Nanobody edits against a Rhizobium DUF982 protein

The target, a DUF982 domain-containing protein from Rhizobium: MAQWWSKPVIVETRKTGDRLVISNSERAAEYMLSEWPTLEDGQAYKAAQKALQQSHDGKLEAEKAREAFLAALAEGEVFVFDE

The starting binder, a nanobody: QVQLQESGGGLVQPGGSLRLSCAASGFTFSVLAEYWVRQAPEKGLEWVSTIIAGRGKIYYKDSVKGRFTVSRDNAKNTLYLQMNSLKPEDAAQYYCAKSLFLIDPEEVSDELFDYRGQGTQVTVSS

The target site includes helical residues E26, A29, E30, M32, L33, S34, Y45, Q49, K50, L52, Q53 and H56, with loops around R14 and from W36 to D41. Numbering runs sequentially along each chain, not by an antibody scheme. All structures and binding effects are predictions from computer models, not measurements. Each mutant is made from, and compared with, the best design so far, called the parent sequence.

Binder L100, in CDR3, rests against target E26. What does L to Y at position 100 do?

Result: The calculation disfavors it. The tyrosine lies against target H56 instead, while binder V31 loses its packing with target L33 and S34, suggesting that the ring disturbs the wider fit.

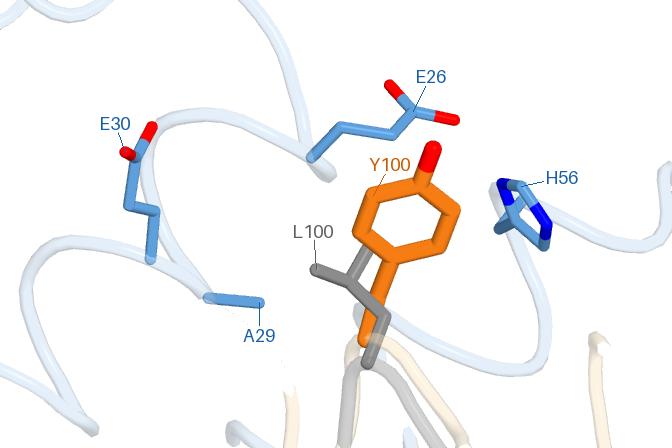
L to Y at position 100 near target E26 and H56, with the old side chain gray, the new orange and the target blue. In every panel, a dashed line is a polar contact in that particular model; the text goes by what most predictions agree on, which may be fewer bonds.

What about L to F at position 32, L to E at 102 and L to G at 112? Binder L32 grazes target L33, L102 contacts target L33, E40, Y45 and Q49, and the L112 backbone hydrogen-bonds to target Q53.

Result: This mutant is disfavored. The binder shifts, with F32 meeting target E26, A29, E30 and L33, while E102 and G112 have no lasting partners. The lost CDR3 contacts may outweigh that gain.

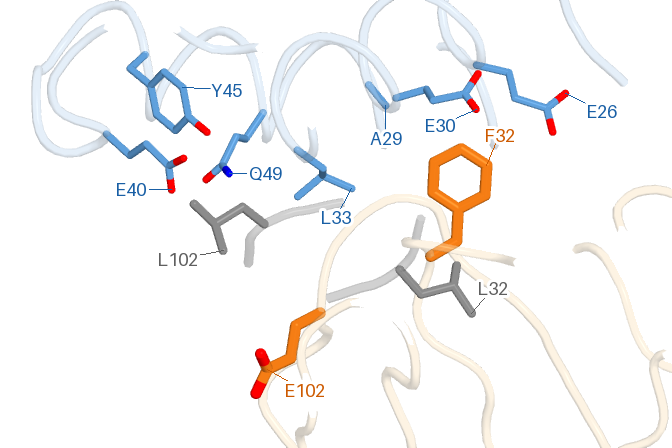
L to F at 32 and L to E at 102, with target E26, L33 and Y45.

Binder F101 sits among target A29, L52, Q53 and H56. How does F to W at position 101 fare?

Result: Tryptophan is disfavored, and the binder cannot be placed reliably. The larger ring may not fit this patch.

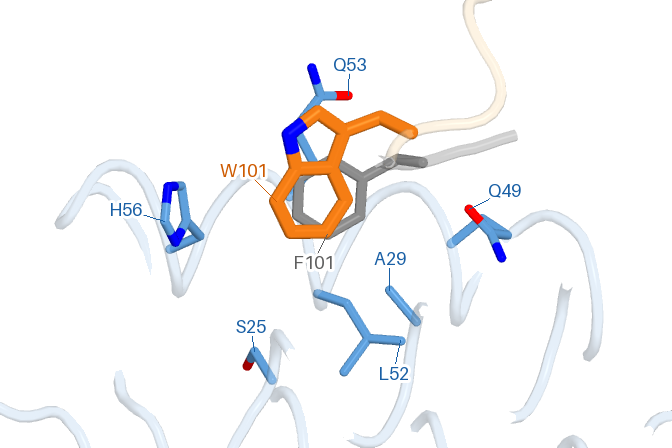
F to W at 101, with target A29, L52, Q53 and H56.

What follows from A to V at position 33, R to N at 55 and S to H at 99? Binder A33 touches target L33, and S99 grazes target L33 and Q53. Binder R55 contacts target L33 and S34, pairs with E40 and hydrogen-bonds to the backbone of W36 and T38.

Result: The calculation strongly disfavors the set and finds no dependable pose. Losing arginine's reach is plausibly costly, but no edit is isolated.

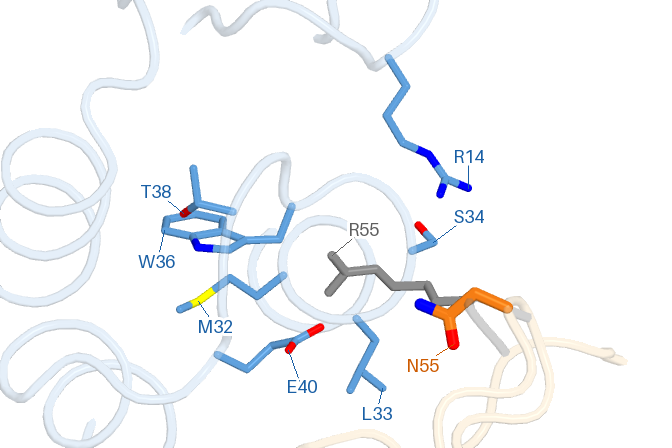
R to N at 55, overlaid on the parent pose, with target W36, T38 and E40.

Binder A33 touches target L33, L102 spans target L33, E40, Y45 and Q49, and L112 bonds through its backbone to target Q53. What of A to P at position 33, L to E at 102 and L to H at 112?

Result: These are strongly disfavored, with no trustworthy placement. Proline might distort CDR1, though any of the three could contribute.

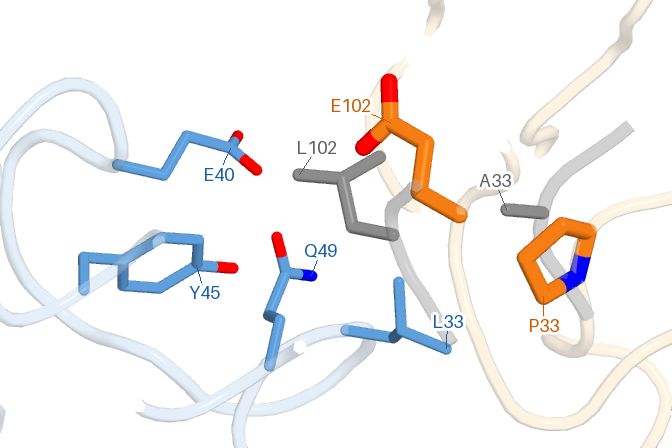
L to E at 102 and A to P at 33, with target L33, Y45 and Q49.

How do L to G at position 32, R to S at 55 and D to E at 114 compare? Binder L32 and D114 only brush target L33 and H56, respectively, while R55 bonds to target W36, T38 and E40.

Result: They are disfavored, and the pose is uncertain. Serine is probably too short to replace arginine's bonds, although the other edits may also matter.

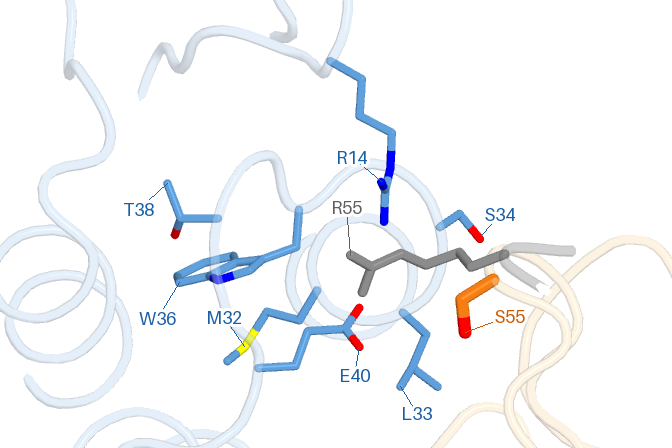
R to S at 55, with target W36, T38 and E40.

Binder I52, in CDR2, lightly touches target L33 and E40. What does I to H at position 52 do?

Result: It is strongly disfavored, with no reliable complex. Such light contacts explain little, but a polar ring may upset the loop's packing.

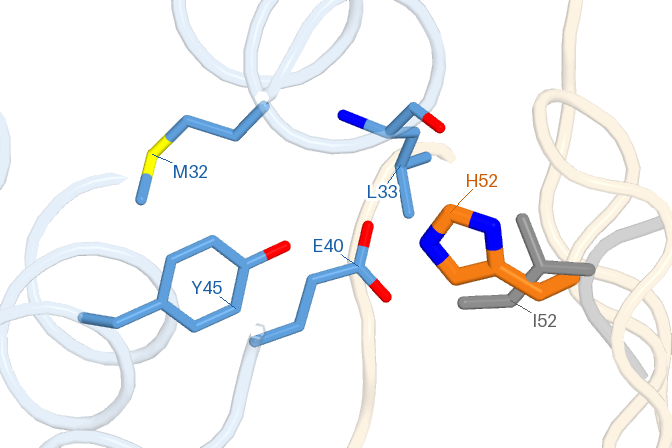
I to H at 52, with target L33 and E40.

What about V to T at position 31, L to Q at 100 and L to E at 102? Binder V31 lies against target L33 and S34, L100 against target E26, and L102 against target L33, E40, Y45 and Q49.

Result: The calculation favors this mutant, which becomes the parent sequence. Binder T31 only grazes target L33, but Q100 hydrogen-bonds to target H56. Binder E102 keeps the backbone bond to target Q49 and, along with binder R55, gains a hydrogen bond to target Y45. These polar matches may explain the gain. Since E102 also appears in two disfavored mutants, its companions seem to matter.

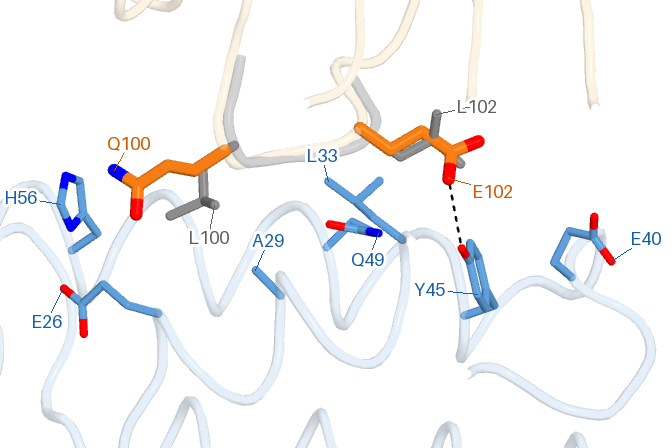
L to E at 102 and L to Q at 100, with target Y45, Q49 and H56.

Binder Q100 bonds to target H56, while binder E106 and E111 lack stable contacts. What follows from Q to L at position 100, E to D at 106 and E to S at 111?

Result: The calculation is about indifferent, so the parent sequence stays. Binder L100 returns to target E26, and D106 and S111 remain unengaged. The bond to target H56 appears dispensable in this combination.

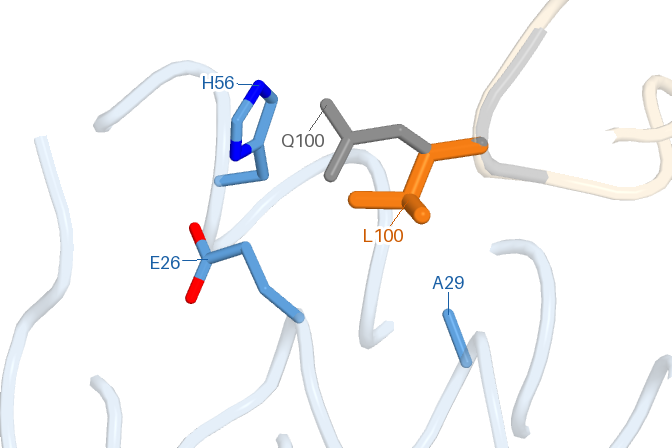
Q to L at 100, with target E26, A29 and H56.

Binder G54 skims target R14, L33 and S34. How does G to L at position 54 fare?

Result: Leucine is favored and carried forward. It settles against target S34, perhaps filling space that glycine leaves empty. Nearby, binder K57 gains a salt bridge to target D41, while R55 loses its bridge to target E40.

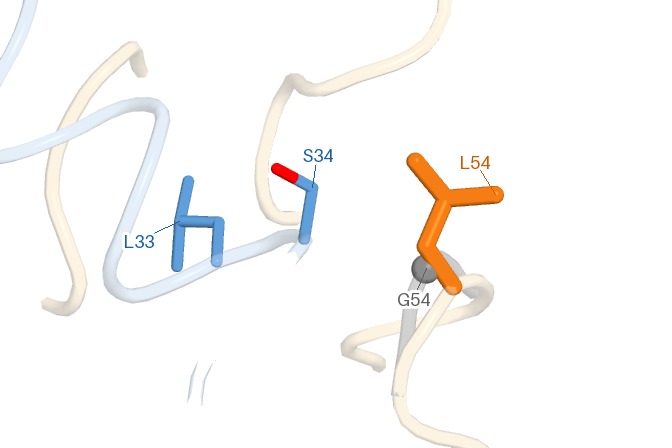
G to L at 54, with target L33 and S34.

Binder E111 has no regular partner on the target. What does E to S at position 111 do alone?

Result: The calculation strongly disfavors it. Serine hydrogen-bonds to target D57, but the binder loses bonds to target M32 and H56. The new contact may pull the interface out of line, though the same edit is tolerated in the earlier triple mutant, so the cost seems to depend on context.

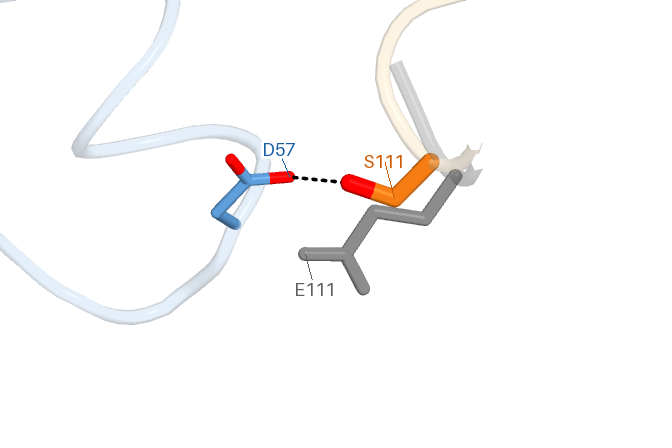
E to S at 111 near target D57, with the old binder overlaid on the new pose.

Binder L32 just reaches target L33. What about L to F at position 32 by itself?

Result: It is neither favored nor disfavored, and is not kept. Phenylalanine also only grazes target L33, and binder Q100 loses its bond to target H56 at little apparent cost.

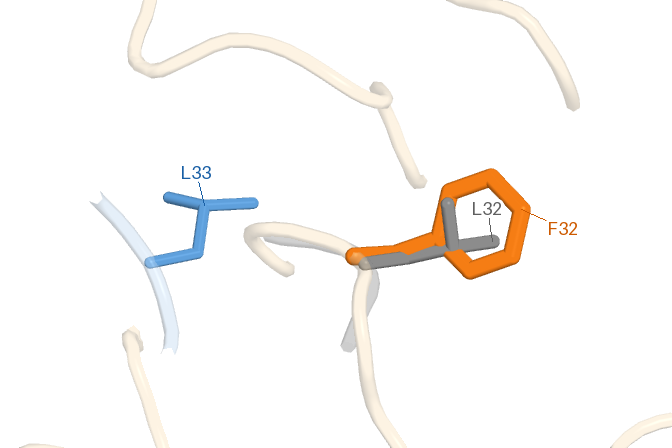
L to F at 32, with target L33.

Binder R55 now lies against target L33 and W36, pairs with D41, and hydrogen-bonds to Y45 and the backbone of M32 and T38. It is also close to the target's like-charged R14. What does R to W at position 55 do?

Result: The edit is strongly disfavored, leaving no convincing pose. A rigid, neutral ring probably cannot replace arginine's charge and multiple hydrogen-bond donors.

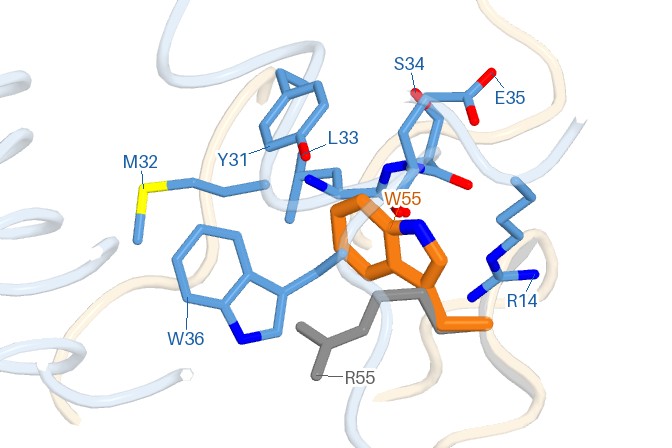
R to W at 55, overlaid on the parent pose, with target R14, M32 and W36.

Binder E102 hydrogen-bonds to target Y45 and contacts Q49, but lies near the target's acidic D41. How does E to L at position 102 fare?

Result: Restoring leucine is strongly disfavored. It contacts target L33, E40, Y45 and Q49, yet neither it nor binder R55 hydrogen-bonds to Y45. That polar network seems worth more than the packing.

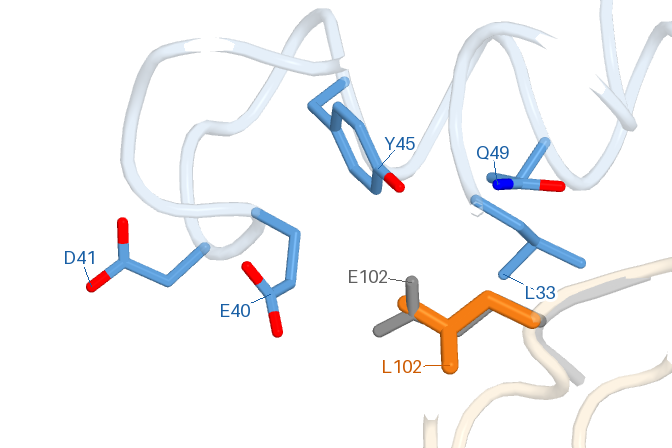
E to L at 102, with target D41, Y45 and Q49.

With binder E102 again against target Y45 and Q49, what about E to V at position 102?

Result: The calculation strongly disfavors valine. It keeps the packing and the backbone bond to target Q49, which again points to the missing hydrogen bonds to Y45.

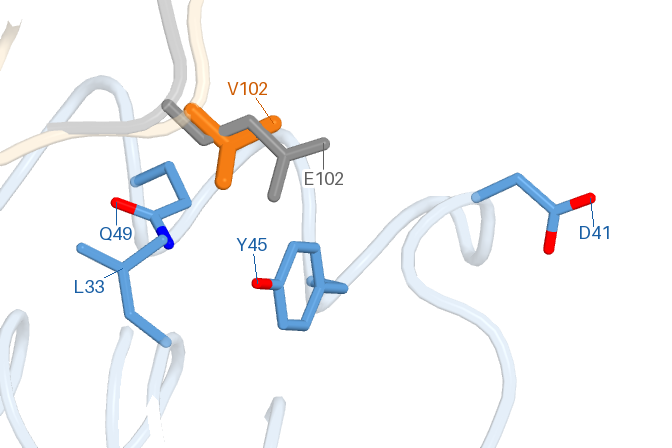
E to V at 102, with target Y45 and Q49.

Binder A53 makes no persistent target contact. What does A to H at position 53 do?

Result: Histidine is favored and joins the parent sequence. It has no lasting target partner either, so the contacts do not explain the gain.

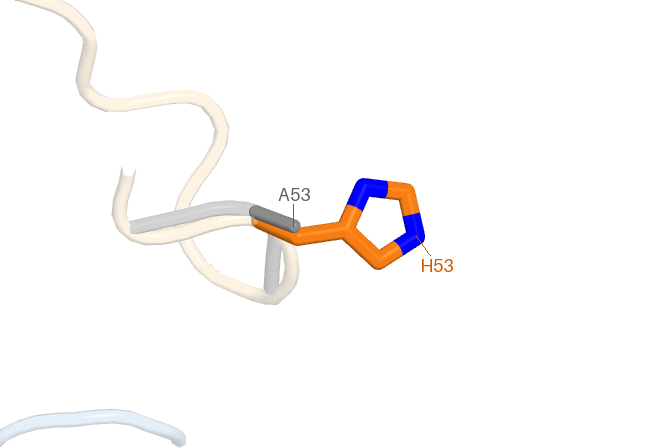
A to H at 53, with no target residue near enough to draw.

Binder S99 brushes target L33. What follows from S to L at position 99?

Result: This mutant is strongly disfavored, and its placement is unresolved. Leucine may crowd the base of CDR3.

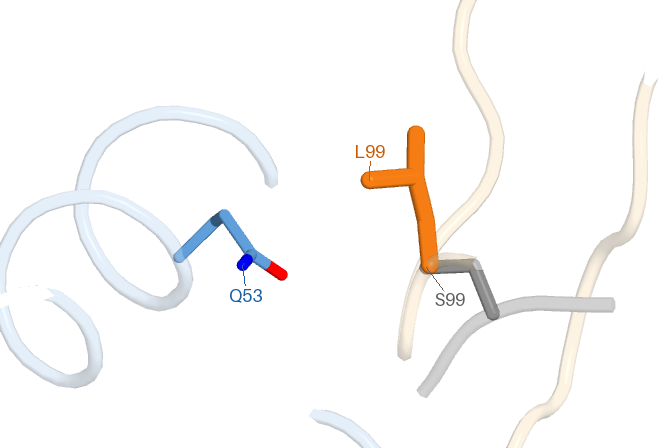
S to L at 99, with target Q53.

The best design, strongly favored over the start by the calculation, carries T31, H53, L54, Q100 and E102: QVQLQESGGGLVQPGGSLRLSCAASGFTFSTLAEYWVRQAPEKGLEWVSTIIHLRGKIYYKDSVKGRFTVSRDNAKNTLYLQMNSLKPEDAAQYYCAKSQFEIDPEEVSDELFDYRGQGTQVTVSS

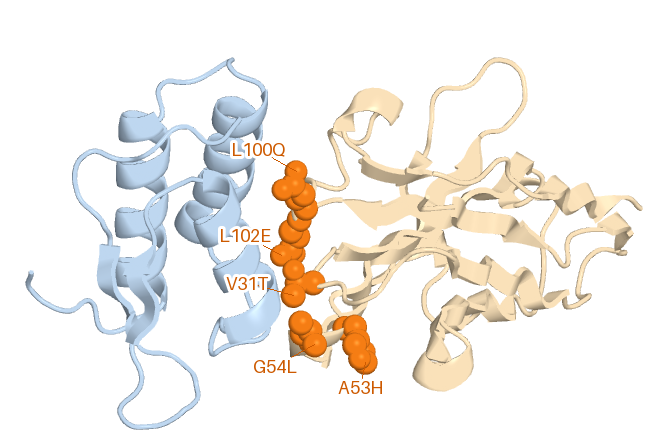
The final complex, with the target pale blue, the binder pale orange and the changed side chains as orange spheres.

The predictions favor a binder with arginine at 55 reaching the target's backbone, phenylalanine at 101 against target A29, L52, Q53 and H56, and, in the final background, glutamate at 102 bonding to target Y45. They also favor leucine at 54 beside target S34 and, for unclear reasons, histidine at 53. Binder A33 and I52 cover target L33, and binder K57 and E107 pair with target D41 and K50, while the bond from Q100 seems less essential. They argue against tryptophan at 55 or 101, tyrosine at 100, histidine at 52, leucine at 99, leucine or valine in place of E102, and serine at 111 on its own.